# Designing a nanobody against an HPt domain-containing protein

The target is an HPt domain-containing protein from Magnetospirillum.

Target sequence: MGDDILDRAYLTEMRQWVGDGVFATLMAQAHDNLPPVMAEMLNAWQHGDGAAFLDLAHRMKGAASSVGCRALSLAAHSFMRDPRPAETVSGAEIEALGELTRASLKALRELADQPQEMPVPARPQ

Starting nanobody, numbered sequentially along the chain: QVQLVESGGGLVQAEGSLRLSCLVSGDIRNAWYMGWYRQAPGKQREFVARIYVLGKTEYADSVRGRFTISKDNSKKTLYLQMGSLQPEDTAVYYCRLSSVEEYWGQGTQVTVSS

Every structure and outcome here comes from computation, and none has been measured in an experiment.

## CDR2 and the target's Glu95

What does Arg50Thr do in the binder's CDR2 loop? It is predicted to strengthen binding. Arginine forms a salt bridge with the target's Glu95, while the shorter threonine sits against that residue and hydrogen-bonds to it. The binder's Tyr52 gains a hydrogen bond to Glu95 and leaves the target's Ile94, and the binder's Arg96 loses its own salt bridge to Glu95. A compact, neutral partner may fit beside this glutamate better than a long, charged one. Thr50 is carried forward.

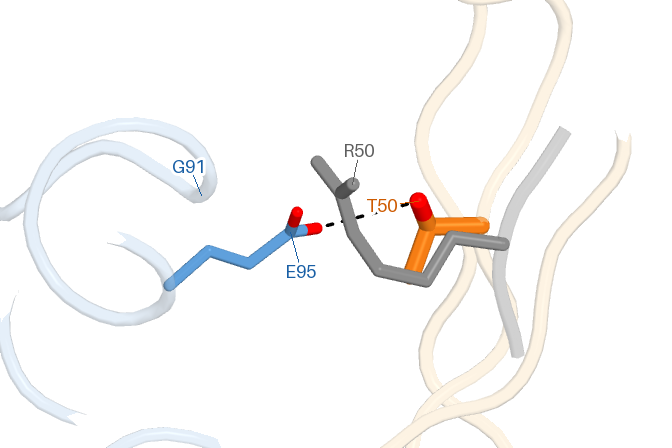
Arg50Thr beside the target's Gly91 and Glu95, with the old side chain in gray, the new one in orange and target residues in blue. Throughout, dashed lines are the polar contacts of just the one model drawn; the text goes by what most predictions agree on, which may be fewer bonds.

What happens when Tyr52Phe removes a nearby hydroxyl group? Predicted affinity rises. Both rings lie against the target's Leu42, Trp45 and Gln46, but phenylalanine trades the hydrogen bond to Glu95 for contact with the target's Gly91 and Ile94. Covering this largely nonpolar patch seems to be worth more than the polar link. Phe52 joins Thr50 in the best design so far.

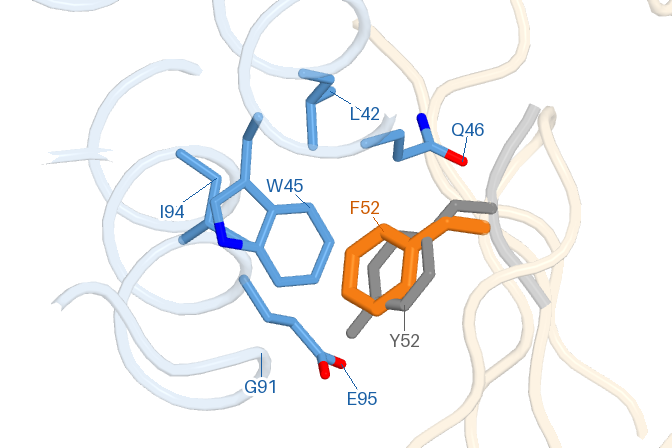
Tyr52Phe among the target's Leu42, Trp45, Gln46, Gly91, Ile94 and Glu95.

## Around the target's Glu99 and Arg102

How does the binder's CDR3 respond to Ser99Leu? Computed binding goes down. Serine's backbone hydrogen-bonds to the target's Arg102, whereas leucine only grazes it, and the binder's Thr50 also fits less closely against the target's Glu95. The added hydrophobic bulk appears to find little to cover, and Ser99 stays.

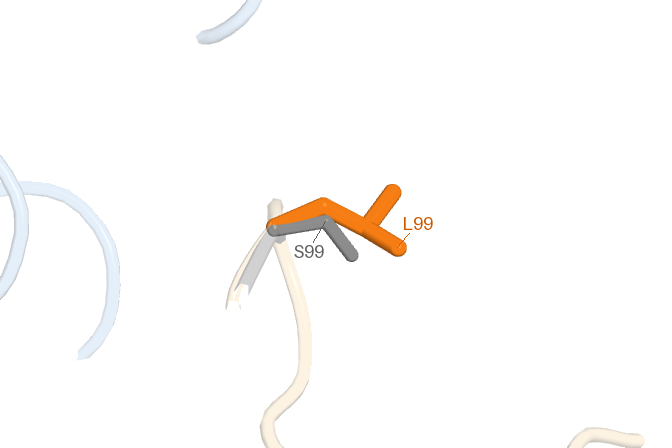
Ser99Leu, with no target residue near enough to be drawn.

What about Ser98Trp, one position earlier? This design is predicted to bind far worse. Serine sits at the edge of contact with the target's Glu99 and Arg102. With tryptophan there is no reliable bound structure, so new contacts cannot be described. The large ring may simply lack room.

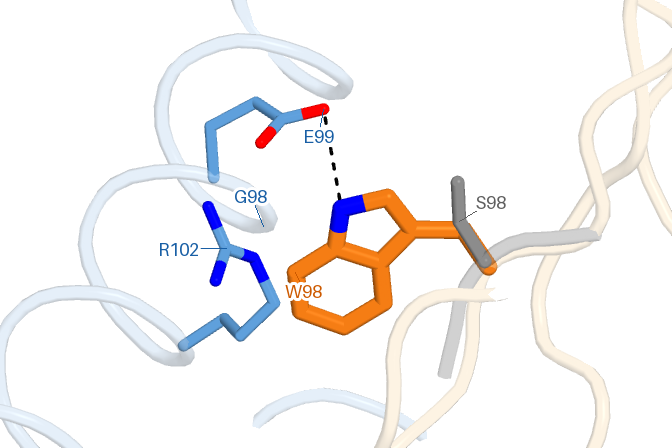
Ser98Trp near the target's Gly98, Glu99 and Arg102.

What comes of removing a hydroxyl in the binder's CDR1, with Tyr33Phe? Predicted affinity falls sharply. Tyrosine hydrogen-bonds to the backbone of the target's Glu95 and Glu99, and to the Glu99 side chain. Phenylalanine still rests against both glutamates but makes none of those bonds, and it loses touch with the target's Leu42. The swap that helps at position 52 is costly here, probably because this hydroxyl has well-placed polar partners.

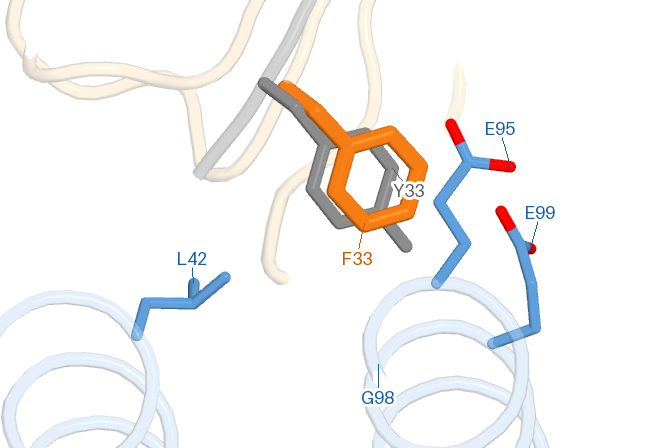
Tyr33Phe with the target's Leu42, Glu95, Gly98 and Glu99.

## CDR2 along the target's Gln46

Does Val53Gln make a difference in CDR2? Yes, computed binding goes up. Valine only brushes the target's Gln46, while glutamine forms a backbone hydrogen bond with it. Elsewhere, the binder's Tyr33 slips away from the target's Leu42. Since the new bond uses the backbone, the polar side chain may help indirectly, by influencing how the loop sits. The best design so far now carries Thr50, Phe52 and Gln53.

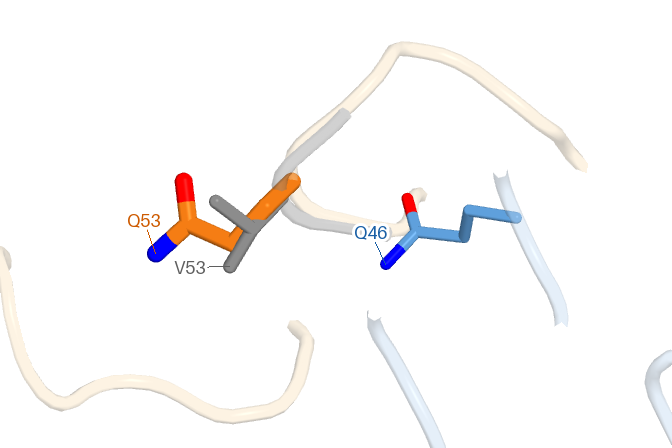
Val53Gln next to the target's Gln46.

How does Phe52Ile, a swap between hydrophobic residues, fare? Predicted affinity is much lower. The phenyl ring spans the target's Leu42, Trp45, Gln46, Gly91 and Ile94, whereas the isoleucine design cannot be placed on the target with confidence. Being nonpolar is apparently not enough, and a broad, flat shape may matter too.

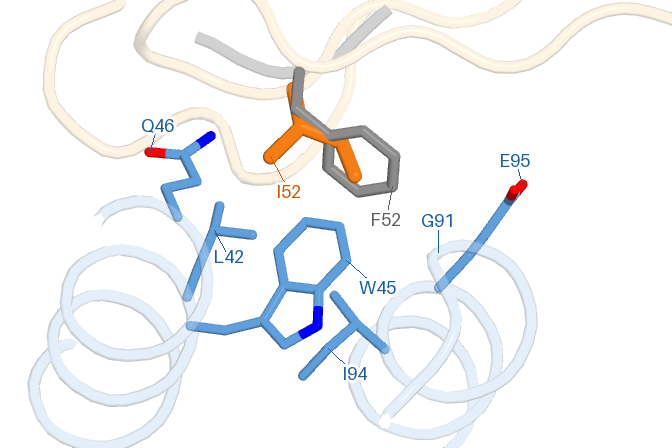
Phe52Ile with the target's Leu42, Trp45, Gln46, Gly91, Ile94 and Glu95.

What if Gln53Asp brings a negative charge to the loop? Computed binding is about the same. Aspartate hydrogen-bonds to the target's Gln46 in place of glutamine's backbone bond, and the binder's Leu54 exchanges contact with the target's His47 for Asn43. Either polar residue seems able to maintain a link to Gln46. Gln53 is retained.

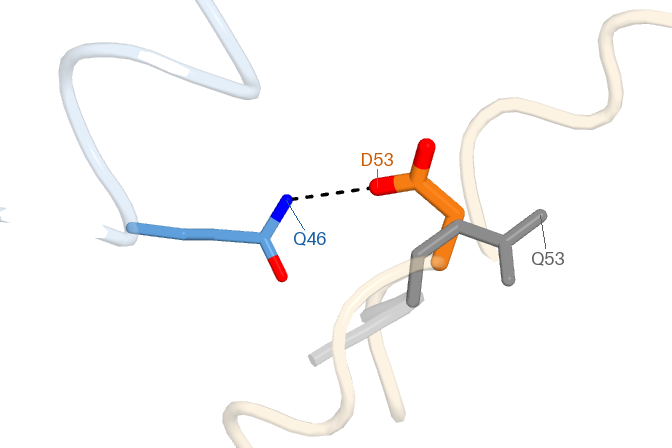
Gln53Asp beside the target's Gln46.

## The CDR3 serines

What does the flexible, polar side chain of Ser98Gln do? It is predicted to weaken binding greatly. Like serine, glutamine makes only glancing contact with the target's Glu99 and Arg102. The binder's Tyr33, however, loses its hydrogen bonds and close contact with Glu99. The longer side chain may disturb its neighbor's interactions while adding little of its own.

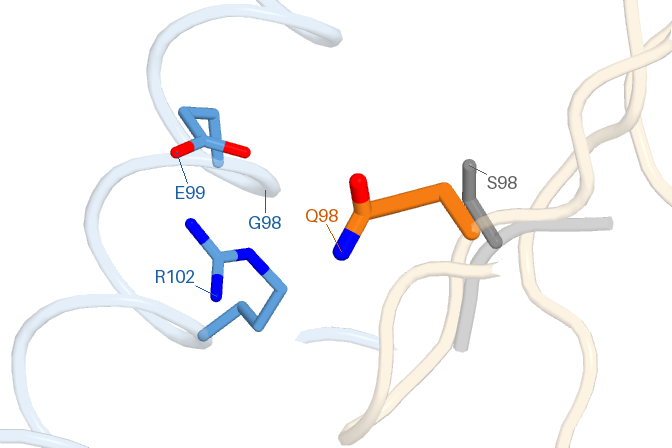
Ser98Gln near the target's Gly98, Glu99 and Arg102.

And an aromatic ring next door, with Ser99Trp? Predicted affinity is lower. In the best design so far, Ser99 only skims the target's Arg102. Tryptophan makes a backbone hydrogen bond to that arginine, while the binder's Leu54 loses contact with the target's His47. These contacts do not clearly explain the decline.

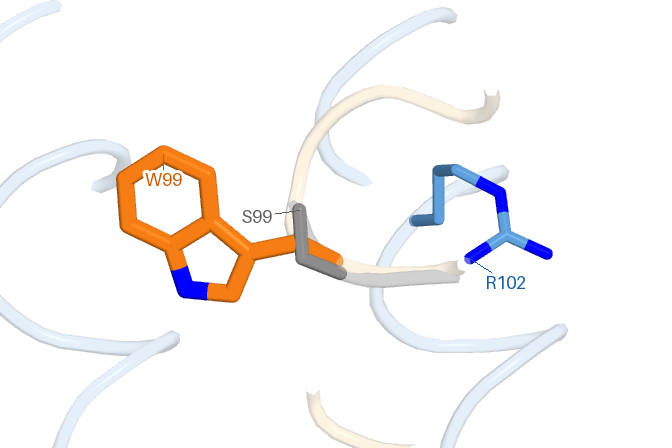
Ser99Trp beside the target's Arg102.

## CDR1 and CDR2 across the target's helices

What follows when Phe52Trp enlarges the CDR2 ring? Computed binding goes down steeply. Tryptophan keeps all of phenylalanine's partners and adds the target's Glu95, which also gains bonds to the binder's Tyr37 and Arg96. But the binder's Thr50 loses its hydrogen bond to Glu95, and its Tyr33 loses close contact with the target's Glu99 and the bond to that residue's backbone. The bigger ring seems to rearrange the interface at a cost that the new contacts do not repay.

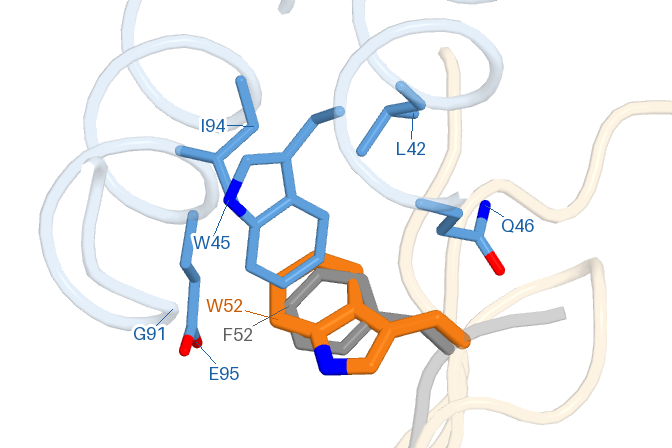
Phe52Trp among the target's Leu42, Trp45, Gln46, Gly91, Ile94 and Glu95.

How does an aliphatic side chain do in CDR1, with Tyr33Leu? The design is predicted to bind much worse. Leucine touches only the target's Glu95, with none of tyrosine's hydrogen bonds, and the binder's Thr50 disengages from that glutamate. New contacts from the binder's Tyr37, Leu54 and Gly55 do not compensate. Together with Tyr33Phe, this suggests that the position needs a hydroxyl held at tyrosine's reach.

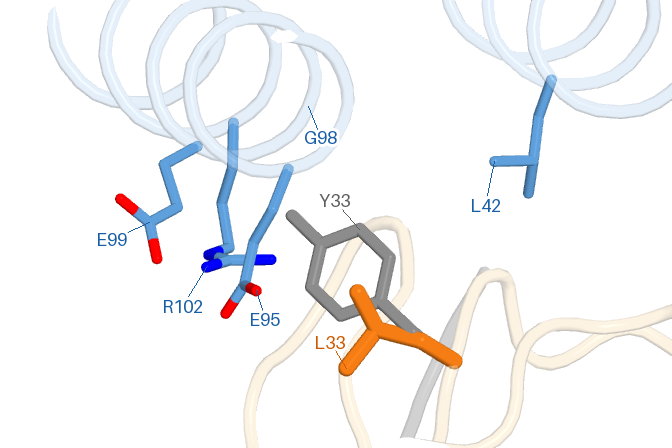
Tyr33Leu with the target's Leu42, Glu95, Gly98, Glu99 and Arg102.

What does Phe52Tyr do now that the binder has Gln53? Predicted affinity falls. The restored hydroxyl hydrogen-bonds to the target's Glu95 and the backbone of Gly91, but the ring leaves the target's Leu42 and Ile94. Gains elsewhere, including a bond from the binder's Ser98 to the target's Arg102, do not offset the change. Again, nonpolar contact appears more valuable here than hydrogen bonding.

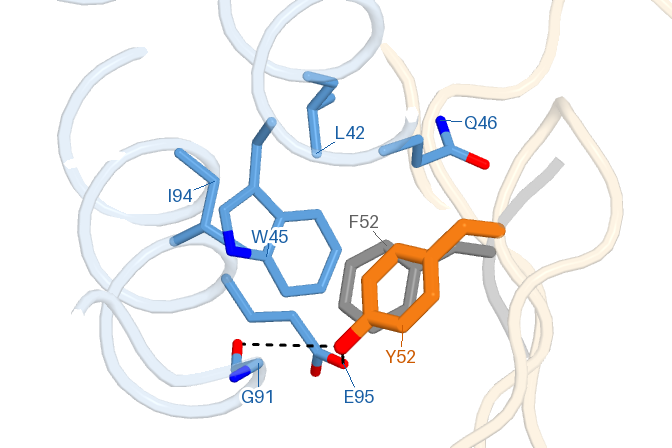
Phe52Tyr with the target's Leu42, Trp45, Gln46, Gly91, Ile94 and Glu95.

What if Thr50His offers the target's Glu95 a different partner? Predicted affinity is far lower. Histidine touches and hydrogen-bonds to Glu95 just as threonine does. The binder's Glu58 loses its bond to the backbone of the target's Gly91, while its Ser98 gains one to the target's Arg102. These shifts hardly explain so large a drop, though threonine's advantage over both histidine and arginine suggests that small size matters.

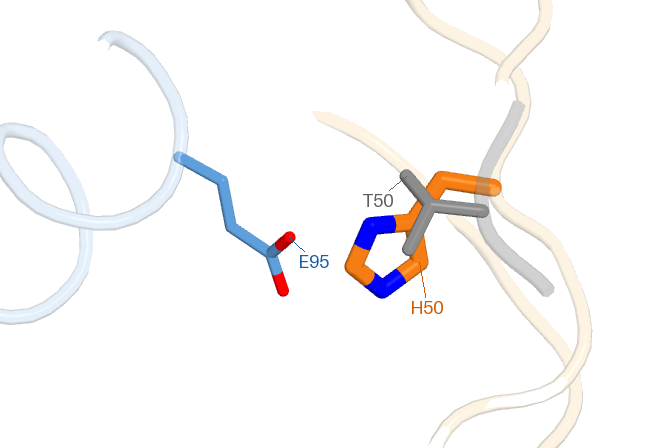
Thr50His beside the target's Glu95.

Where does Gln53Leu take the design? It is predicted to bind worse. The backbone hydrogen bond to the target's Gln46 gives way to faint contact, although the binder's Lys56 gains a bond to the backbone of the target's Trp45. Leucine and valine both miss the Gln46 link that glutamine and aspartate make, which points to a preference for polar residues.

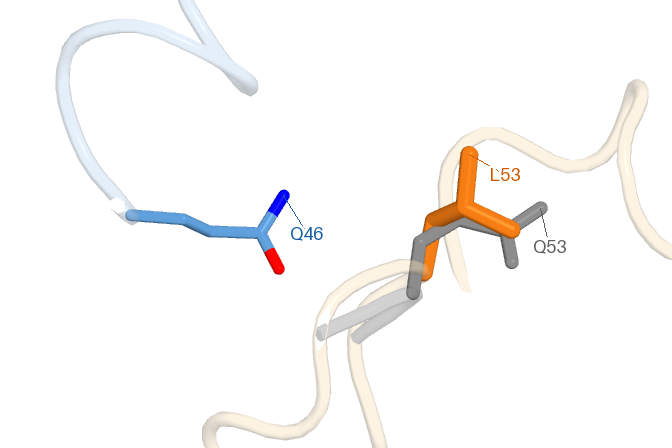
Gln53Leu next to the target's Gln46.

What is the effect of Trp32Gln in CDR1? Computed binding goes down a long way. Tryptophan stretches across the target's Pro35, Met38, Leu42, Gly98 and Thr101, of which glutamine reaches only Leu42. The binder's Tyr33 also loses all its hydrogen bonds to the target. Despite scattered gains elsewhere, the indole seems hard to replace, perhaps because it both covers a nonpolar surface and steadies its neighbor.

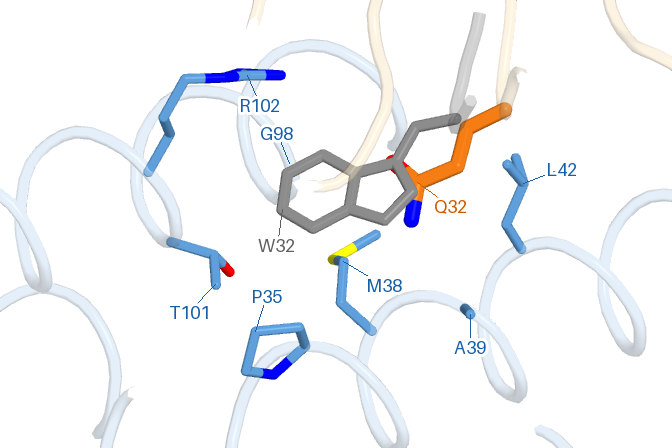
Trp32Gln with the target's Pro35, Met38, Ala39, Leu42, Gly98, Thr101 and Arg102.

## CDR3 and CDR2 near the target's glutamates

How does Ser98Arg fare, with its positive charge near the target's Glu99? Predicted affinity falls steeply. Serine lightly touches both Glu99 and the target's Arg102, and the arginine design gives no dependable model of the complex. Repulsion from Arg102 is possible, but limited space would better account for tryptophan, glutamine and arginine all doing so poorly.

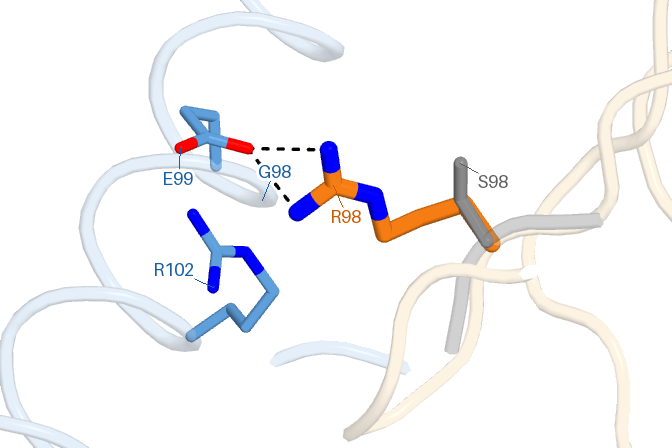
Ser98Arg near the target's Gly98, Glu99 and Arg102.

What about a smaller, polar ring in CDR2, with Phe52His? The change is predicted to weaken binding. On the target, histidine keeps Trp45 and Gln46 and hydrogen-bonds to Glu95, but gives up Leu42, Gly91 and Ile94. The binder's Tyr33 picks up contact with Leu42. Like tyrosine at position 52, histidine seems drawn toward the glutamate at the expense of the nonpolar patch.

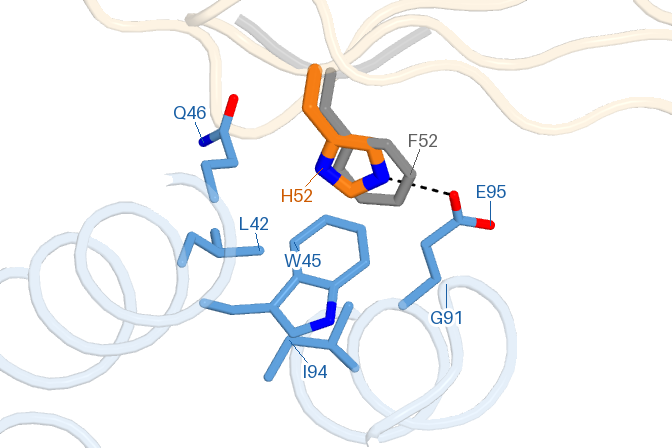
Phe52His among the target's Leu42, Trp45, Gln46, Gly91, Ile94 and Glu95.

What happens when Arg96Leu removes a charge from CDR3? Computed binding goes down markedly. Arginine forms a salt bridge with the target's Glu99, despite lying near the target's positive Arg102. Leucine has no lasting contact with the target, and the binder's Tyr33 lets go of Glu99 as well. Added CDR2 contacts do not make up for this, suggesting that the salt bridge helps organize the region and outweighs any repulsion.

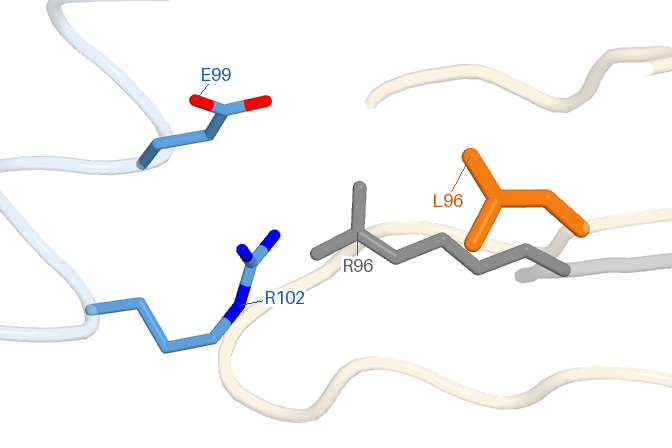
Arg96Leu with the target's Glu99 and Arg102.

## The whole interface

The best design overall carries Arg50Thr, Tyr52Phe and Val53Gln. It is predicted to bind far better than the starting nanobody, and its interface is modelled with confidence.

Final sequence: QVQLVESGGGLVQAEGSLRLSCLVSGDIRNAWYMGWYRQAPGKQREFVATIFQLGKTEYADSVRGRFTISKDNSKKTLYLQMGSLQPEDTAVYYCRLSSVEEYWGQGTQVTVSS

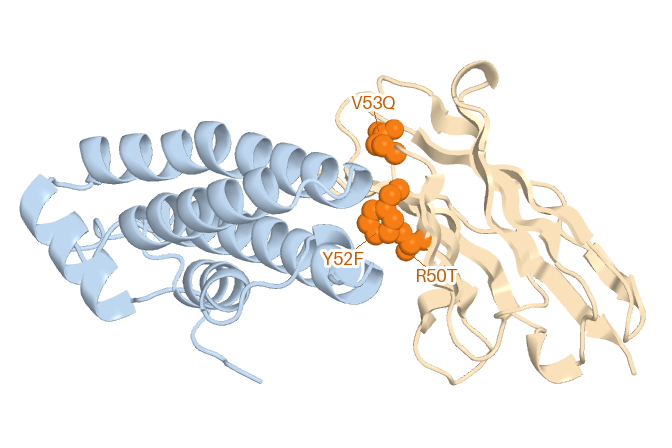
The final complex, with the target in pale blue, the binder in pale orange and the side chains that differ from the start as orange spheres.

The predictions favor a binder that covers the target's nonpolar surface with well-fitted aromatic rings. Trp32 lies over the target's Pro35, Met38 and Leu42, and Phe52 over its Leu42, Trp45 and Ile94. At position 52, a plain phenyl ring does better than polar rings, a larger ring or a branched aliphatic chain.

The target's glutamates call for specific polar partners on the binder: a small hydrogen-bonding Thr50 for Glu95, a positive Arg96 for Glu99, and Tyr33 bonding to both. Binder position 53 favors a polar residue, glutamine or aspartate, that keeps a link to the target's Gln46.

The predictions argue against enlarging the binder's Ser98, adding hydrophobic bulk at Ser99, or stripping away the Trp32 ring, the Tyr33 hydroxyl or the Arg96 charge. They also warn against judging a change by its new contacts alone, since several designs gain hydrogen bonds and still lose predicted affinity.